The target is a bacterial phosphate propanoyltransferase.

Target sequence: MPVPVGVSNRHIHLTSEDFKKLFGENAQPTLYRKLVQPGFYAANEKVDIFSERGSFKEVRMIGPLRNYTQIEISASDSRVLGLNPPIRDSGKLEGTPGIKIKGPYGEIRVPKGVIISKRHIHFSPKDAKRFKIEDQQLVRVLCSPGSDKETIYESVLCRVGDKYALEFHIDTDEANAAGLKTGDLVYII

Starting minibinder sequence: QKIKFTDINGKEYLLDDQQLYAAFRAVFEILMDSDGLSEKEKKALEKEAKLLYRAMFKIVGDDYAAQ

All structures and binding outcomes here are computed predictions; none has been measured.

Problem: Binder Gln67, at the tip of the C-terminal loop, only grazes target Ile62. What does Gln67→Asn do?

Solution: Predicted binding is about the same, so the starting design remains the incumbent, the best so far. Asn67 finds no lasting partner, and there was probably little to lose.

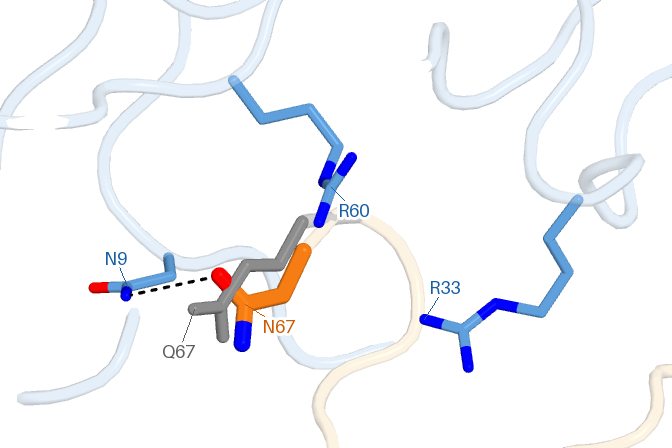
Gln67→Asn with target Asn9, Arg33 and Arg60; the old side chain is gray, the new one orange and target residues blue. Each close-up shows one of several predicted models, with close polar atoms joined by dashes; only those that persist from model to model count as bonds in the text.

Problem: In the binder's first helix, Glu29 forms a salt bridge with target Arg130, and Met32 rests against target Pro2, Arg130 and Phe131. How does Glu29→Phe with Met32→Ser fare?

Solution: The variant is predicted to bind more weakly and is dropped. Its pose is too uncertain to interpret. Losing the charge or the nonpolar bulk could be responsible.

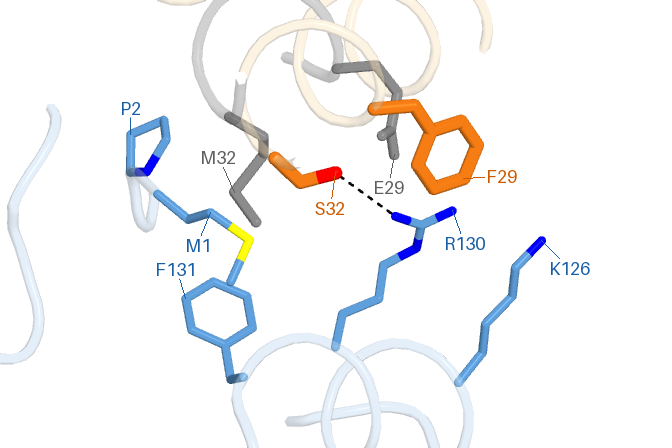
Glu29→Phe and Met32→Ser with target Pro2, Arg130 and Phe131.

Problem: Binder loop residue Ala66 lightly brushes target Val7, Ser8, Asn9, His11 and Leu35. What follows from Ala66→Asn?

Solution: The prediction is essentially level, and the incumbent stays. The pose shifts, with Asn66 skimming target Arg60. Gains and losses elsewhere may cancel.

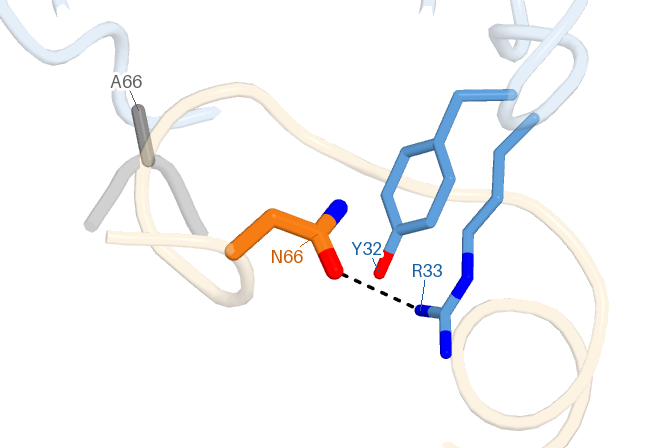
Ala66→Asn with target Tyr32 and Arg33, the old binder overlaid on the new pose.

Problem: Binder Glu29 pairs with target Arg130. What happens with the similarly sized but neutral Glu29→Gln?

Solution: It comes out behind in the prediction, so Glu29 stays. Gln29 offers Arg130 only a hydrogen bond, and the pose shifts. Charge attraction probably matters here.

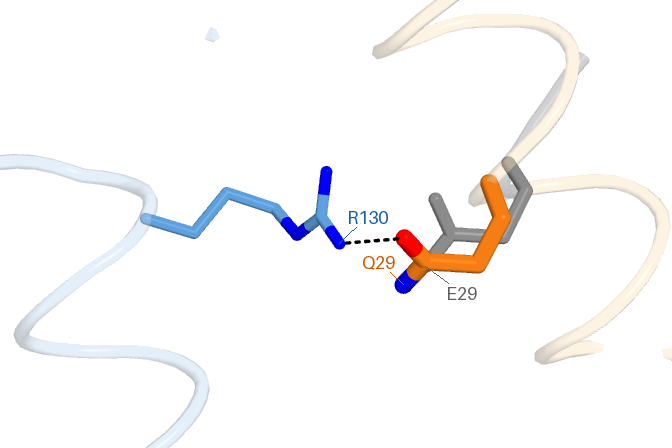
Glu29→Gln with target Arg130.

Problem: Thr6, in the binder's first strand, has no stable contact with the target. Does Thr6→Ile matter?

Solution: The substitution is predicted to be harmless but is not kept. Ile6 also lacks a partner, which likely explains the tie.

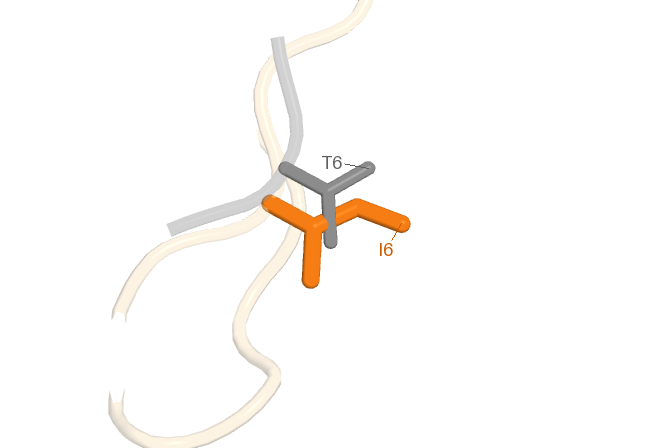
Thr6→Ile, with no target residue close enough to draw.

Problem: Binder loop residue Ile8 makes no lasting target contact. What about Ile8→Val?

Solution: Predicted binding hardly changes, and the incumbent stands. Val8 is equally unengaged, suggesting that this position lies outside the interface.

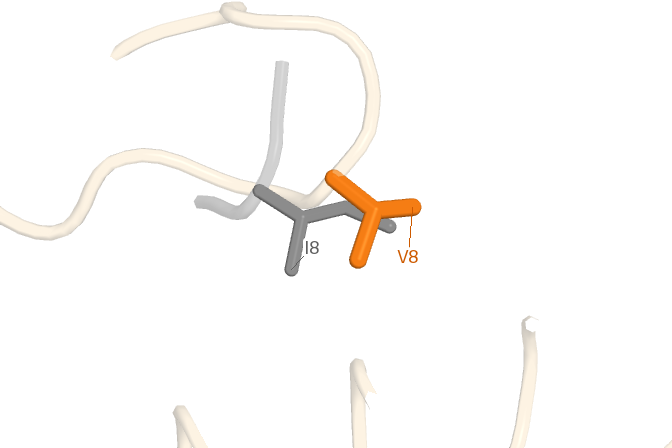
Ile8→Val, with no target residue within drawing range.

Problem: Asp62, in the binder's C-terminal loop, forms a salt bridge with target Lys181. How does Asp62→Gly compare?

Solution: The variant is predicted to bind more tightly and becomes the incumbent. The backbone of Gly62 hydrogen-bonds to target Thr182, and the pose shifts. Glycine permits backbone angles that other residues resist, which may let the loop settle differently.

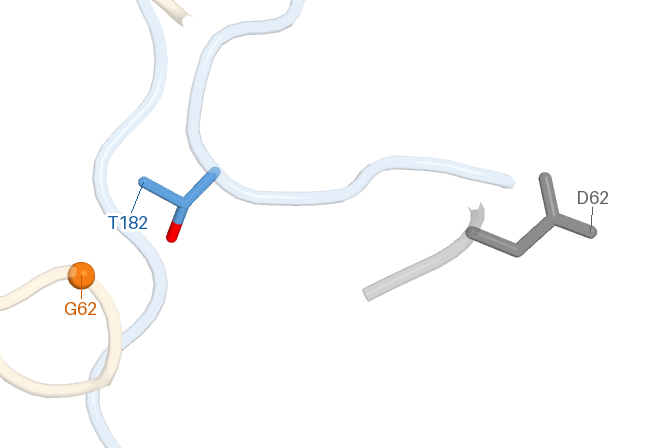
Asp62→Gly with target Thr182, the old binder overlaid on the new pose.

Problem: Asp17, in the binder's first helix, makes a salt bridge to target Lys34. What does Asp17→Pro do?

Solution: Predicted binding is much weaker, so Asp17 stays. Pro17 has no steady partner, and binder Met32 loses touch with target Phe131. The missing charge may be to blame, though proline can also distort a helix.

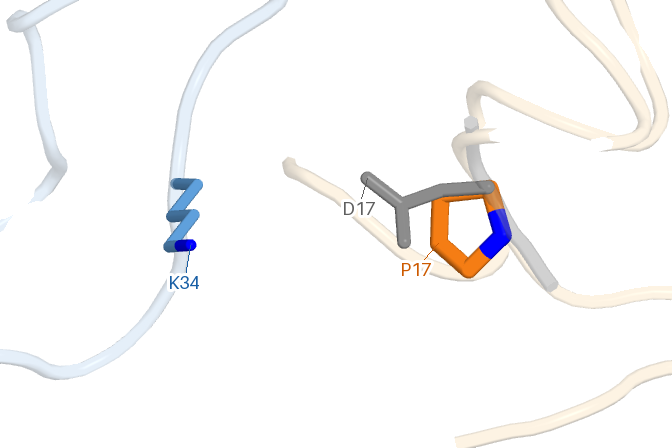
Asp17→Pro with target Lys34.

Problem: Binder Gln67 now lies against target Glu72, Ser90 and His120. Its side chain hydrogen-bonds to target Glu72 and Ser117, its backbone to target Arg66 and Ser90. How does Gln67→Asn fare in this setting?

Solution: It comes out ahead in the prediction and is carried forward. Asn67 keeps those contacts and adds hydrogen bonds to target His120 and Arg159. The shorter amide seems to fit this polar site better. Its earlier tie suggests that a substitution's value depends on where the loop sits.

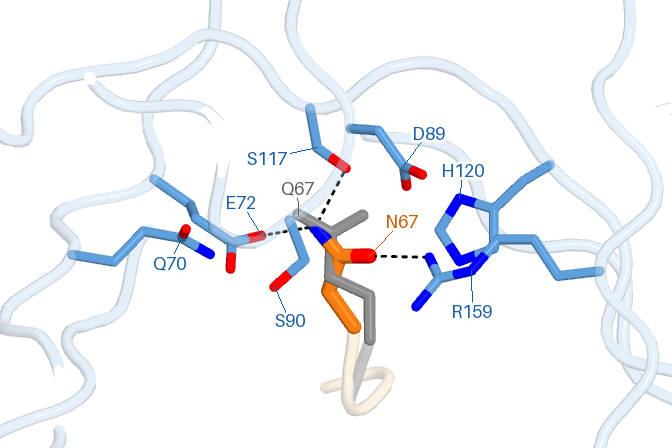
Gln67→Asn with target Glu72, Ser90, Ser117, His120 and Arg159.

Problem: Lys50, in the binder's second helix, leans on target Asp184 and forms a salt bridge with it. What is the effect of Lys50→Asn?

Solution: The prediction is about even, and Lys50 is retained. Asn50 hydrogen-bonds to the backbone of target Gly183 and touches target Leu185, perhaps offsetting the lost bridge.

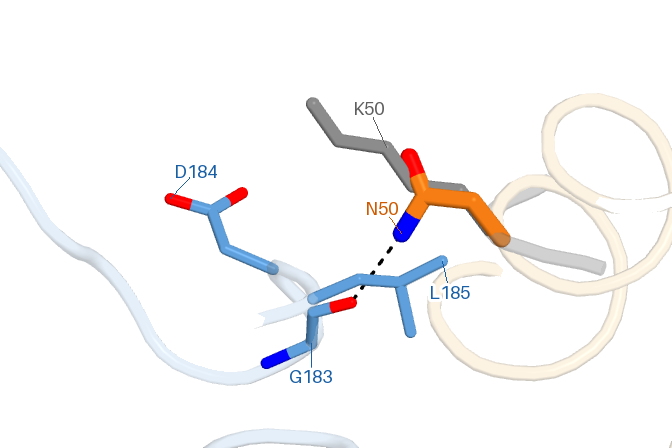
Lys50→Asn with target Gly183, Asp184 and Leu185.

Problem: Binder Asp17 pairs with target Lys34, while the side chain of binder Asn67 hydrogen-bonds to target Glu72, Ser117, His120 and Arg159. What do Asp17→Tyr and Asn67→Arg do together?

Solution: The variant is predicted to bind far more weakly and is discarded. Tyr17 merely brushes target Val36. Arg67 forms salt bridges with target Glu72 and Asp89 but sits near the like-charged target Arg159. That repulsion, the lost Lys34 bridge, or both could account for the drop.

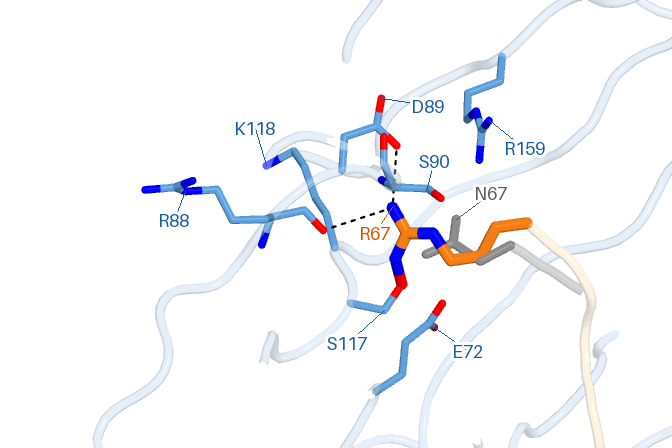
Asn67→Arg with target Glu72, Asp89, Ser117 and Arg159.

Problem: Tyr53, in the binder's second helix, presses against target Pro4 and Gly183. How does Tyr53→Ala compare?

Solution: It falls far behind in the prediction, and Tyr53 stays. Ala53 scarcely reaches either residue, and binder Glu46 loses its hydrogen bond to target Tyr187. A methyl group probably cannot fill the ring's space.

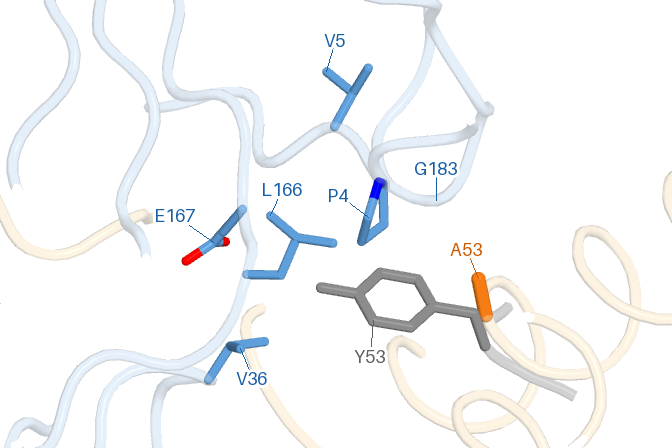
Tyr53→Ala with target Pro4, Val36, Glu167 and Gly183.

Problem: Binder Phe57, a turn further along, contacts target Val36 and Thr182. What follows from Phe57→Asn?

Solution: Predicted binding is stronger, making this the incumbent. Asn57 still touches Thr182, and the backbones of binder Asn57 and Lys58 hydrogen-bond to target Arg33. Binder Tyr53 also gains a hydrogen bond to target Glu167. The smaller side chain may help its neighbors settle against the target.

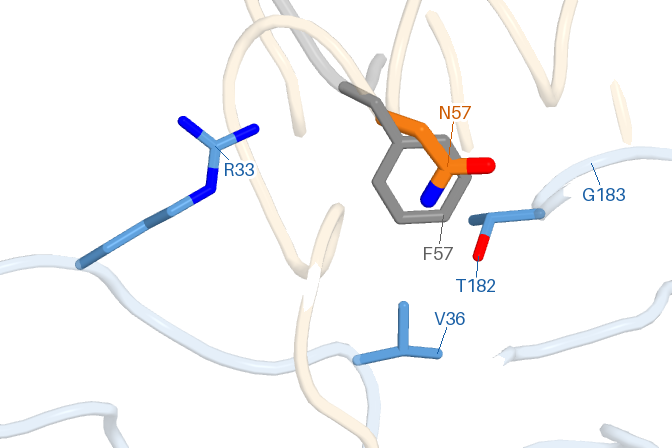
Phe57→Asn with target Arg33, Val36 and Thr182.

Problem: Phe24, in the binder's first helix, rests on target Pro4. What does Phe24→Ile do?

Solution: The substitution is predicted to be harmful and is dropped. Ile24 makes no stable contact, while binder Phe28 leaves target Phe131 for target Pro4 and Leu185. Aromatic rings stack well on proline, and isoleucine probably lacks the reach.

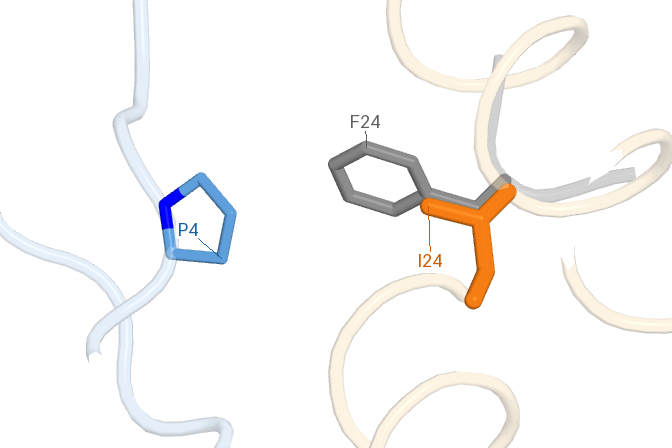
Phe24→Ile with target Pro4.

Problem: Binder Gly62 hydrogen-bonds through its backbone to target Thr182. How does Gly62→Ser fare?

Solution: Predicted binding is weaker, so Gly62 remains. Ser62 bonds to target Glu167 instead, and binder Tyr53 and Asn57 lose contact with target Gly183 and Thr182, respectively. With both aspartate and serine trailing glycine, this spot seems to favor flexibility or minimal bulk.

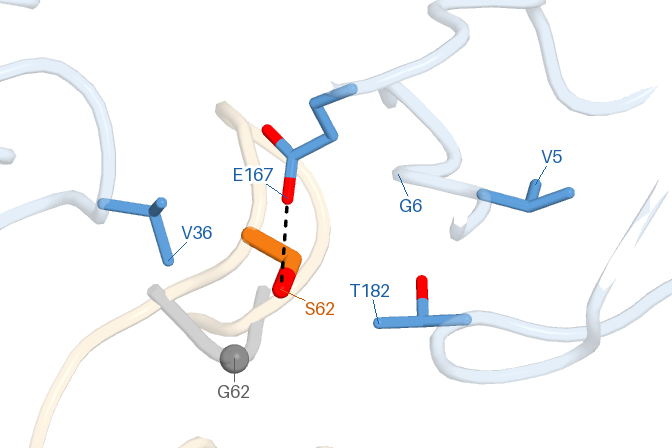
Gly62→Ser with target Glu167 and Thr182, the old binder overlaid on the new pose.

Problem: Binder Tyr53 now touches target Pro4 and Gly183 and hydrogen-bonds to target Glu167. What happens when Tyr53→Lys puts a positive charge here?

Solution: The variant is predicted to bind much more weakly, and the incumbent holds. No reliable pose emerges, so contacts cannot explain the loss. Taken with the alanine variant, it suggests that the ring matters.

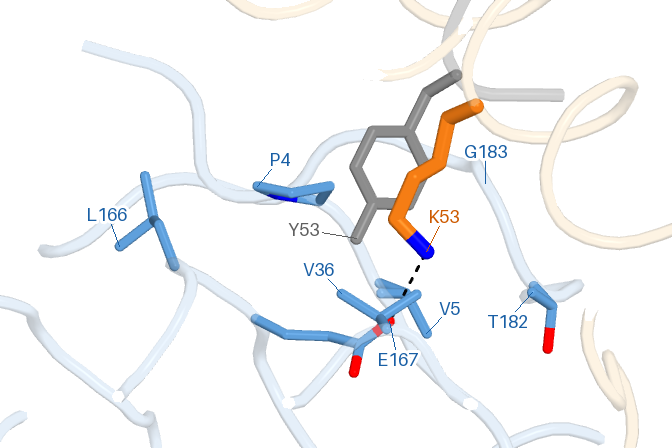
Tyr53→Lys with target Pro4, Glu167 and Gly183.

Problem: Binder Phe28, in the first helix, sits against target Phe131 and Leu166. Binder Arg54, in the second, touches target Gly183 and forms a salt bridge with target Asp184. What do Phe28→Tyr and Arg54→Lys do together?

Solution: The pair is predicted to be helpful and is kept. Tyr28 contacts target Pro2 and Leu166 and hydrogen-bonds to the Pro2 backbone. Lys54 keeps arginine's contacts and adds a hydrogen bond to the backbone of target Thr182, while binder Glu29 gains a salt bridge to target Lys126. These polar links may explain the gain, but neither substitution can be credited alone.

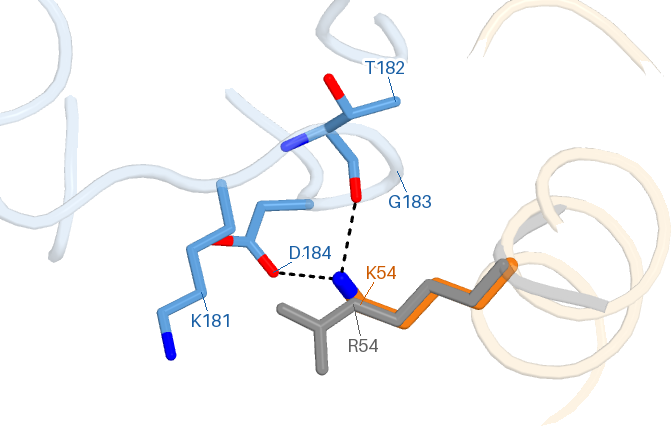
Arg54→Lys with target Thr182, Gly183 and Asp184.

This last variant is the best overall and is predicted to bind far more tightly than the start, with a confidently modelled interface. It carries Phe28→Tyr, Arg54→Lys, Phe57→Asn, Asp62→Gly and Gln67→Asn.

Final sequence: QKIKFTDINGKEYLLDDQQLYAAFRAVYEILMDSDGLSEKEKKALEKEAKLLYKAMNKIVGGDYAAN

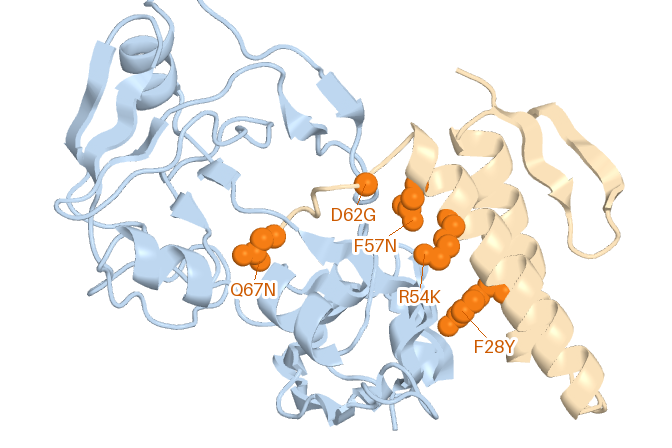
The whole final complex, with the target pale blue, the binder pale orange and side chains that differ from the start as orange spheres.

The predictions favor a binder that meets this target with two helices and a C-terminal loop. On the helices, they favor aromatic rings at binder positions 24 and 53 against target Pro4, and an acid at position 29, facing target Arg130, and probably at 17, facing target Lys34. Binder Tyr28 and Lys54 are favored as a pair, and asparagine over phenylalanine at 57. In the loop, they favor glycine at 62 and, with that in place, a short amide at 67 among target Glu72, Ser117, His120 and Arg159.

The substitutions tried at binder positions 6, 8, 50 and 66 make little predicted difference. The predictions argue against removing the ring at 24 or 53, neutralizing 29, adding a side chain at 62, placing proline at 17, or combining Tyr17 with Arg67.